The binder covers a helix and the neighboring β-strand of S-adenosylmethionine decarboxylase proenzyme from Chloroflexota, a surface that mixes hydrophobic patches with charged side chains. All effects on binding described here are estimated from computed structures and have not been tested experimentally.

Target: MNQLEPLGILILKSLGTQILLDLENCNSDILDDIDLIKTILKEAASLSGATIIGETFHKFQPVGVTGVVSIAESHICIHTWPEYSYASVDIFSCGDDFNLETASQIIGERLESTDSFSRVIERGLRDGQSNEDSNK

Starting antibody Fv: VH: EVQLVESGGGLVQPGGSLRLSCAASGFIYPLGRAHWVRQAPGKGLEWVASIRDVGLTTSYADSVKGRFTISADTSKNTAYLQMNSLRAEDTAVYYCARRVWVFELEGRVTNLTYWGQGTLVTVSS VL: DIQMTQSPSSLSASVGDRVTITCRASQSIRYGLAWYQQKPGSAPSLLIYSASNLQSGVPSRFSGSRSGTDFTLTISSLQPEDFATYYCQQSYNIPRYTFGQGTKVEIK

Folding the sequences together gives this model.
């Protein structure tokens, strides 16, 4: 049954879930430390059940770090602005083995953010009716 | 389950020394930022010191700076407070506390503080 | 340094009364404020985190609110077990916590 709210429940299945973190009031010294940022993201991935398959990090002048950790389930990305005590983090997963909540929790804790927002975006939404009808 | 357990309190003479310990268990990662907070008899809560386990960055209250040293052993998930040149006004229950950033799926993210049960330090002749 | 000014320092109330305690931060701390209850001989117990969120197991008669840098703890109908000392704590500048001086709630 594919229609708006009143006549039924449309259950959408996604191919992946993305967490967007806006981390405010972070520890600026941490945000400018490329080696520590690498350590934090890799710790977050490993403790959340991921297998790391690659990484790319770059230190900006005069300040700031950008980086990506590639994992078998997807990726973790960060960009830091030490001058604003701010970091943007996005975490994407298409599998059940990678715990997005744990990864987010480790990153937010390690950056010492004290005023933060999170958003969840479901990616690759599928109309479950067409596939679910065939499985009936 | 998350636990913080303080130890090392006791009776000591003015000018003496004590070392307090705070053992942490049940956290996803070692220590994070650990705090010592004290409460003198009949008085309010006074923050004493903090240490971040990564980089071992420390901060101290003016009332203890130069006399107290906070440290951590991440392999034991334990923070320490070395208290030297103790004075009568240092008499208090000393609490260990740890901040945790708690993820929430949508919206504003919250911070929590976990506390231990405290250990009594008495500085008296 | 972020100073927390808590008022009143003490109050007397009867069971069933509505009690209001306030805490003012010297600068913006956003929602980084917690409220604690402490009974004699015990460690402080968390009531409210992030200005308005009830900790698990805390009765719904407790509530917290924020208006700018002004924070309020309300007990809608005071119970016998609520006679205690209450503290606010800022958790925004985490290298260095600061606390309000406390409010003792006593039986009238």
């Amino acid at each position: 049954m594919n229609q708006l709210e009143p006549l039924g429940i449309l259950i959408l299945k996604s191919l992946g879930t993305q967490i967007l973190l806006d981390l405010e009031n972070c520890n600026s010294d941490i945000l400018d430390d490329i080696d520590l940022i690498k350590t934090i993201l890799k710790e977050a991935a490993s403790l959340s059940g991921a297998t790391i398959i690659g990484e790319t990090f770059h230190k900006f002048q005069p300040v700031g770090v950008t980086g990506v950790v590639s994992i078998a389930e997807s990726h973790i990305c960060i960009h830091t602005w030490p001058e604003y005590s701010y970091a943007s983090v996005d975490i994407f997963s298409c599998g059940d083995d990678f715990n997005l909540e744990t990864a987010s929790q480790i990153i937010g804790e390690r950056l010492e953010s004290t005023d933060s927002f999170s958003r969840v975006i479901e990616r690759g939404l599928r109309d479950g009716q067409s596939n679910e009808d065939s499985n009936k | 389950e998350v636990q913080l357990v303080e130890s090392g309190g006791g009776l000591v003479q003015p000018g003496g020394s004590l070392r307090l310990s705070c053992a942490a268990s049940g956290f996803i990662y070692p220590l994070g930022r650990a705090h010592w907070v004290r409460q003198a008899p009949g008085k309010g809560l006074e923050w004493v010191a903090s240490i971040r386990d990564v980089g071992l960055t420390t901060s101290y209250a003016d009332s203890v700076k130069g006399r107290f040293t906070i440290s951590a052993d991440t392999s034991k998930n334990t923070a320490y407070l070395q208290m030297n040149s103790l004075r009568a006004e240092d008499t208090a229950v000393y609490y260990c506390a740890r901040r945790v950033w708690v993820f929430e799926l949508e919206g504003r993210v919250t911070n929590l503080t976990y506390w231990g049960q405290g250990t009594l330090v008495t500085v008296s002749s | 340094d972020i100073q927390m000014t808590q008022s009143p320092s003490s109050l007397s109330a009867s069971v069933g009364d509505r009690v209001t305690i306030t805490c003012r931060a010297s600068q913006s701390i956003r929602y980084g404020l917690a409220w604690y209850q402490q009974k004699p001989g015990s460690a402080p117990s968390l009531l409210i985190y992030s200005a308005s969120n009830l900790q698990s197991g805390v009765p719904s008669r407790f509530s917290g609110s924020r208006s700018g840098t002004d924070f309020t703890l309300t007990i809608s109908s005071l119970q016998p077990e609520d006679f205690a000392t209450y503290y606010c704590q800022q958790s925004y500048n985490i290298p260095r916590y600061t606390f309000g001086q406390g409010t003792k709630v006593e039986i009238k």

Numbering is sequential along each chain, and residues without a heavy-chain or light-chain label belong to the target. At the start, heavy-chain Trp101 and Phe103 in CDR-H3 lie between helix and sheet, and the loop continues along the strand from Asp115 to Val120. Each trial edits the reference, meaning the best design so far.

Trial 1 combines heavy-chain R52Y, R99F and W101H and ranks far lower. In the reference, heavy-chain Arg52 rests against Ile30, heavy-chain Arg99 hydrogen-bonds to the Ser113 backbone, and the tryptophan spans Leu23, the helix and Ser116. Histidine would cover less of that surface, but the variant cannot be placed reliably, so the cause is uncertain.

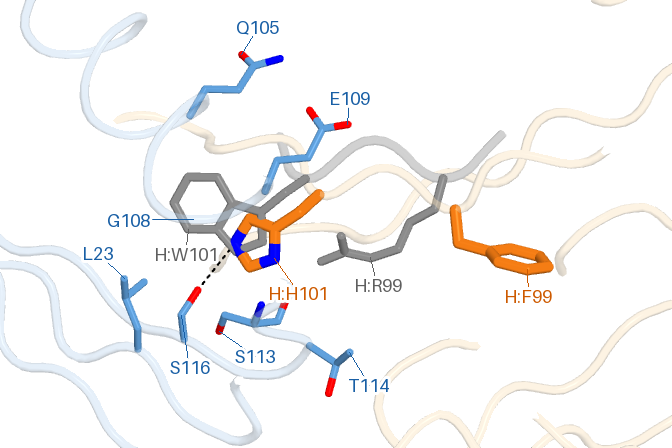
Heavy-chain W101H and R99F near target Leu23, Glu109 and Ser113, with old side chains gray, new ones orange and target residues blue. In every panel, a dashed line is a polar contact in that particular model; the description keeps to bonds found in a majority of the models.

Trial 2, heavy-chain D53E and N111Y with light-chain Y92L and I94V, is predicted to be very harmful. It alters a salt bridge to Arg110 and the CDR-L3 packing against Asn25, Glu112, Thr114 and Asp115. No dependable structure shows what replaces them.

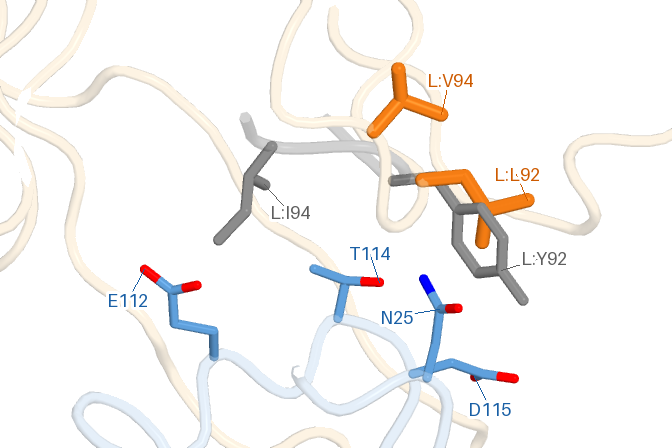
Light-chain Y92L and I94V, overlaid on the reference pose, near target Asn25, Glu112 and Asp115.

Trial 3 makes heavy-chain P30Q and V100K plus light-chain I94N, and ranks much lower. The original heavy-chain residues only graze the helix, while the isoleucine lies against Glu112 and Thr114. Altered loop shape or lost nonpolar contact could be responsible, though the new binding mode is unresolved.

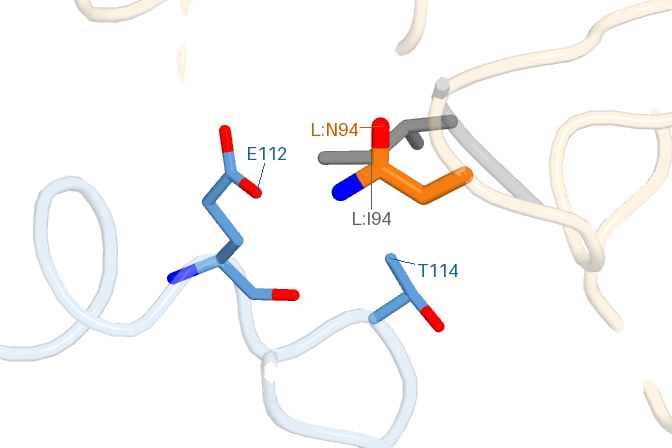
Light-chain I94N, overlaid on the reference pose, beside target Glu112 and Thr114.

In trial 4, heavy-chain I28L and Y29K with light-chain S91G rank far lower. Both original CDR-H1 side chains cover Ile106, and the tyrosine hydrogen-bonds to Glu109. Lysine may be unwelcome beside Arg110, but the modeled complex is too uncertain to tell.

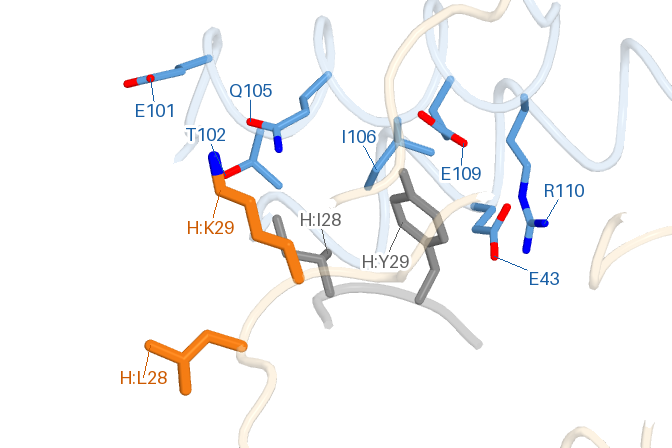
Heavy-chain Y29K and I28L, overlaid on the reference pose, near target Ile106, Glu109 and Arg110.

Trial 5, heavy-chain V109I alone, ranks higher and becomes the reference. Isoleucine keeps the backbone hydrogen bond with Ser116 and the contacts with Ser116 and Phe117, and also reaches Ser118. Both residues are β-branched and suit strand pairing, so the extra carbon probably adds packing without disturbing the backbone.

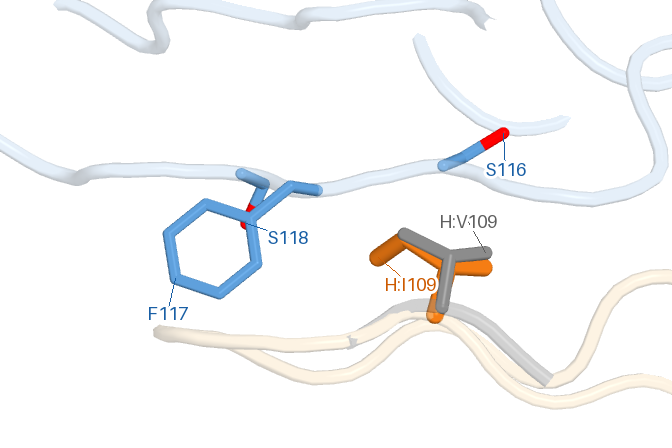
Heavy-chain V109I beside target Ser116, Phe117 and Ser118.

Trial 6 introduces heavy-chain D53S, F103D and N111D, a set predicted to be strongly harmful. It removes the acid that pairs with Arg110 and replaces the ring lying against Ile19, Glu101 and Ser104. Aspartate seems ill suited to a hydrophobic spot beside a glutamate, although no reliable pose confirms this.

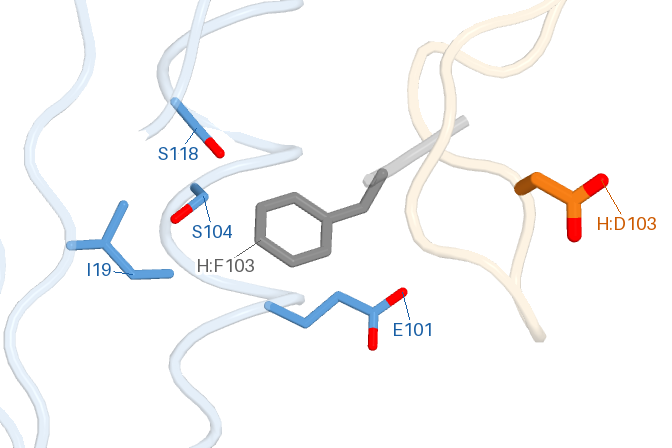
Heavy-chain F103D, overlaid on the reference pose, near target Ile19, Glu101 and Ser104.

Trial 7, with heavy-chain G32W, E106N, R108N and I109H, ranks far lower. The tryptophan gains contacts with Leu47, Ile106 and Arg110, but the heavy-chain salt bridge to Asp115 disappears. Histidine still hydrogen-bonds to Ser116, though without backbone-to-backbone pairing. The losses along the strand may outweigh the gains.

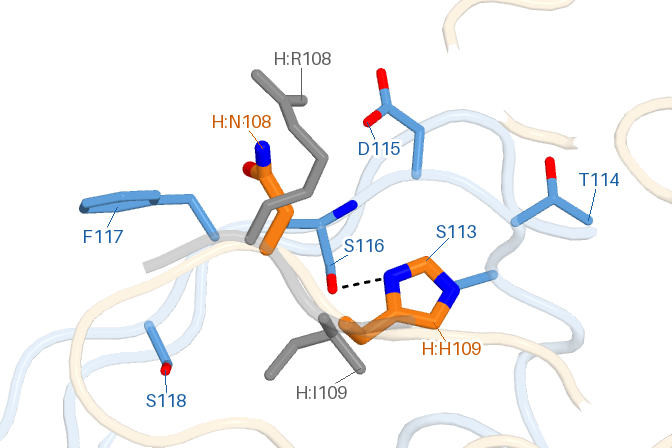
Heavy-chain I109H and R108N near target Asp115, Ser116 and Phe117.

Trial 8 tests heavy-chain L105R, which is predicted to be harmless, ranking about level. Arginine keeps leucine's contact with Val120 and adds a backbone hydrogen bond there, plus a salt bridge to Glu122. The cost of desolvating the charges may cancel the benefit, and the reference stays.

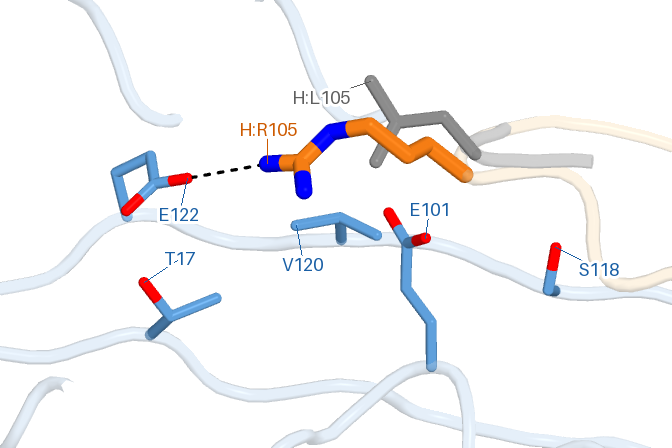
Heavy-chain L105R near target Val120 and Glu122.

In trial 9, heavy-chain V54F ranks lower. This CDR-H2 valine touches Leu36, and phenylalanine extends to Ile40 and Arg110. The contacts do not explain the drop, though the ring may be too bulky here.

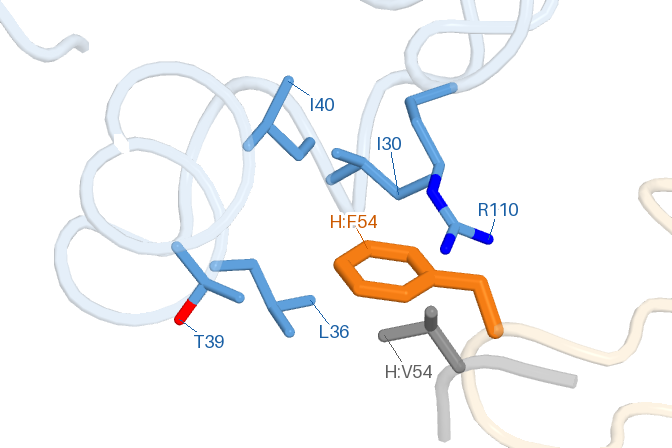
Heavy-chain V54F near target Leu36, Ile40 and Arg110.

Trial 10 joins heavy-chain Y29L and L105R with light-chain S91D and is predicted to be helpful, so all three carry forward. Leucine loses tyrosine's hydrogen bond but still covers Ile106, Glu109 and Arg110. Arginine again pairs with Glu122, and the aspartate, like the serine before it, only skims Thr114. Meanwhile, Glu109 trades a hydrogen bond with the heavy-chain Trp101 backbone for a salt bridge with heavy-chain Arg98. Since heavy-chain L105R was neutral alone, the gain presumably involves the other edits.

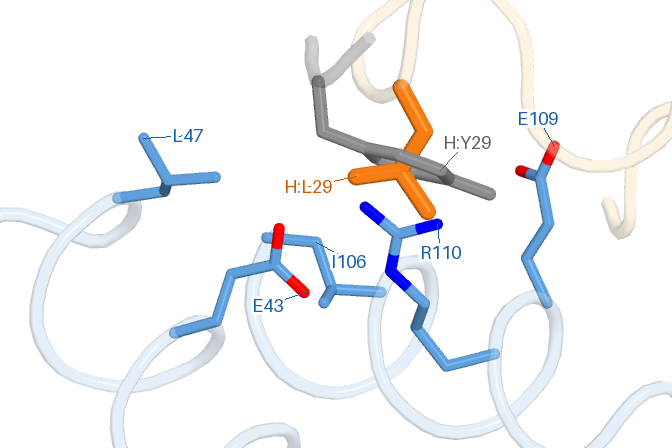
Heavy-chain Y29L beside target Ile106, Glu109 and Arg110.

Trial 11, light-chain P95K, ranks about the same and is not kept. Proline has no stable contact with the target, and lysine merely brushes Asn27, consistent with a peripheral position.

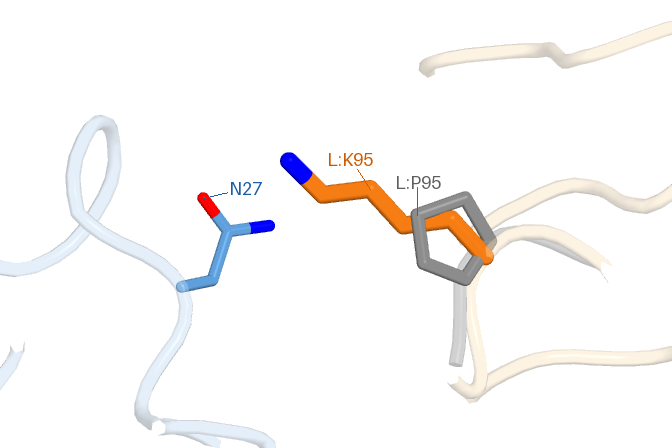
Light-chain P95K near target Asn27.

Trial 12 makes heavy-chain G32S, which is predicted to be harmful. Glycine's faint contact with Glu109 goes, as do CDR-H2 contacts with Ile30 and Arg110. Glycine may permit a local conformation that positions the neighboring loop.

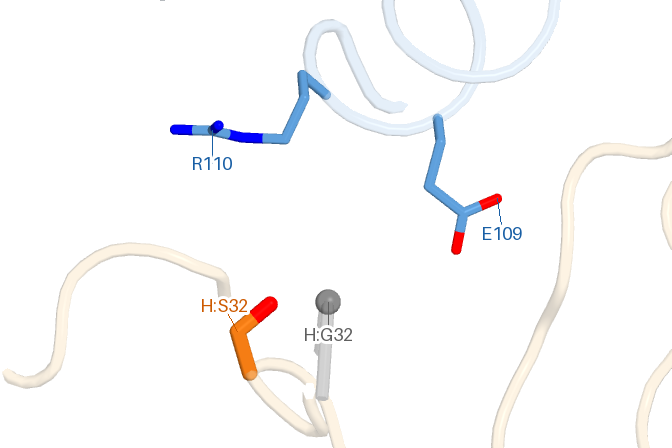
Heavy-chain G32S near target Glu109 and Arg110.

Trial 13 pairs heavy-chain R33Q and V54S with light-chain R30N and Y92K, and ranks much lower. Replacing the arginines removes salt bridges to Glu112 and Asp115, and heavy-chain Asp53 loses its bridge to Arg110. Serine gives up Leu36, while lysine touches Asn25 without the former backbone hydrogen bonds. No single loss can be blamed.

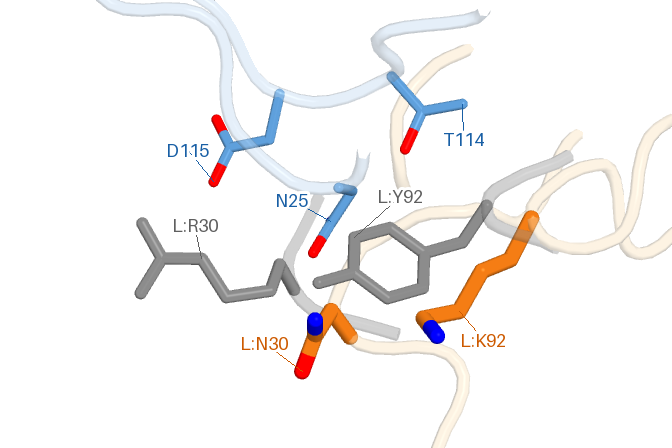
Light-chain Y92K and R30N near target Asn25, Thr114 and Asp115.

In trial 14, heavy-chain L29V, R105Y and N111L with light-chain Y92R are predicted to be harmless but no improvement, leaving the reference unchanged. Valine keeps the same helix contacts, and the new tyrosine exchanges the Glu122 salt bridge for contacts with Ile19 and Glu101. The new leucine settles against Thr114, while the light-chain backbone bond to that residue is lost. These changes may offset one another.

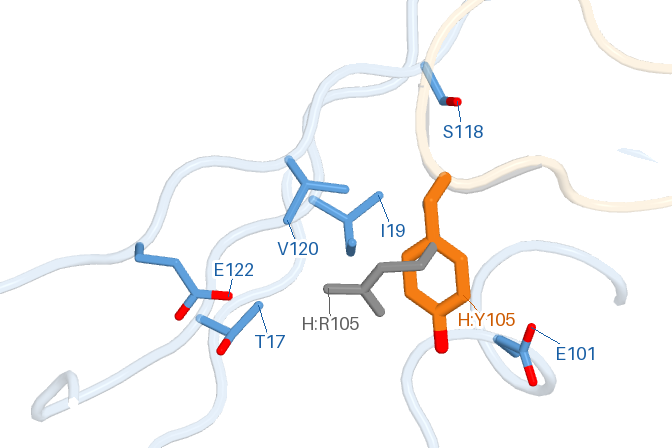
Heavy-chain R105Y near target Ile19, Glu101, Val120 and Glu122.

Trial 15, heavy-chain I28L, R52F, V54A and R98W, ranks far lower. Phenylalanine meets Glu109 and Glu112 in place of Ile30, but the other edited positions disengage, giving up Gln105, Ile106, Leu36, Arg110 and the Glu109 salt bridge. A looser hold on the helix is a plausible cause.

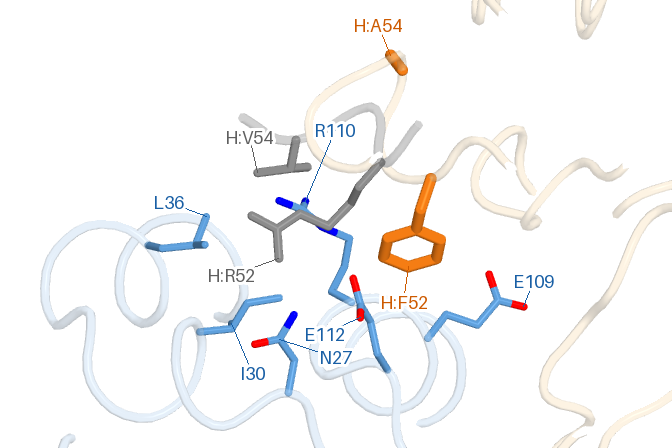
Heavy-chain R52F and V54A near target Ile30, Leu36, Glu109 and Glu112.

Trial 16 combines heavy-chain R52N and N111I with light-chain I94A and P95K, ranks higher and becomes the reference. The new isoleucine sits against Thr114, which its predecessor only grazed, while alanine releases Thr114 and keeps Glu112. The new asparagine and lysine make only glancing contacts. Heavy-chain Trp101 regains its backbone bond to Glu109 but leaves Ser116, and heavy-chain Arg98 loses its salt bridge. Repacking around Thr114 may help, but leucine made that contact in trial 14 without a net gain.

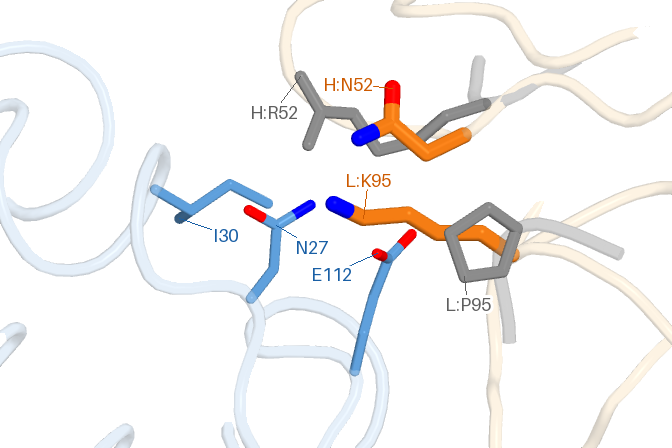
Heavy-chain R52N and light-chain P95K near target Asn27, Ile30 and Glu112.

Trial 17, heavy-chain R99T and G107M with light-chain Y92Q, is predicted to be very harmful. In the reference, the arginine hydrogen-bonds to Ser113 and Thr114, the glycine pairs with the Ser118 backbone, and the tyrosine lies against Asn25 and Thr114. Methionine might crowd the strand pairing, but the variant has no trustworthy placement.

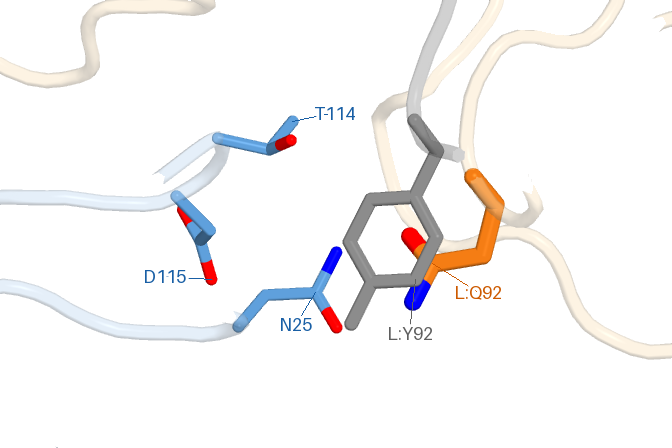
Light-chain Y92Q, overlaid on the reference pose, near target Asn25 and Thr114.

The best design comes from trial 16 and ranks far higher than the start, with a confidently predicted interface. It carries heavy-chain Y29L, R52N, L105R, V109I and N111I, and light-chain S91D, I94A and P95K.

Final design: VH: EVQLVESGGGLVQPGGSLRLSCAASGFILPLGRAHWVRQAPGKGLEWVASINDVGLTTSYADSVKGRFTISADTSKNTAYLQMNSLRAEDTAVYYCARRVWVFEREGRITILTYWGQGTLVTVSS VL: DIQMTQSPSSLSASVGDRVTITCRASQSIRYGLAWYQQKPGSAPSLLIYSASNLQSGVPSRFSGSRSGTDFTLTISSLQPEDFATYYCQQDYNAKRYTFGQGTKVEIK

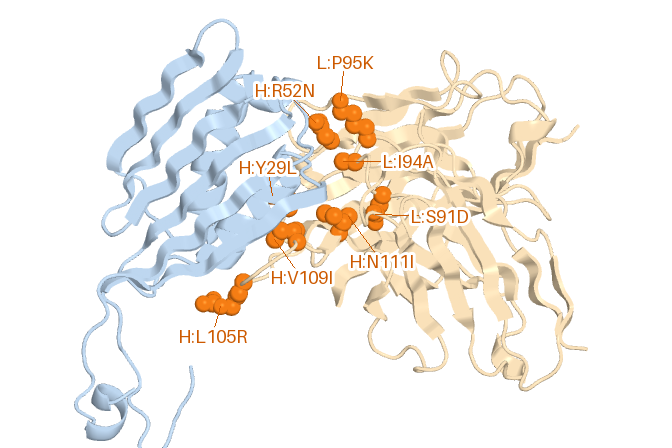
The final complex, with the target pale blue, the binder pale orange and side chains that differ from the start as orange spheres.

Against this target, the predictions favor a CDR-H3 that places large aromatics, heavy-chain Trp101 and Phe103, between helix and sheet, then pairs with the strand through heavy-chain Gly107 and Ile109. That isoleucine is the only gain traced to a single edit. Around this core, the favored design uses aliphatic side chains at heavy-chain positions 28, 29, 54 and 111, and light-chain Tyr92 against Asn25. Charges are matched: heavy-chain Arg33 with Glu112, heavy-chain Asp53 with Arg110, and both heavy-chain Arg108 and light-chain Arg30 with Asp115. Heavy-chain Arg99 adds hydrogen bonds to Ser113 and Thr114.

Heavy-chain position 105 and light-chain position 95 appear tolerant. The predictions argue against serine at heavy-chain 32 and phenylalanine at heavy-chain 54, and against combinations that replace the central aromatics, break the strand pairing or strip away those matched charges.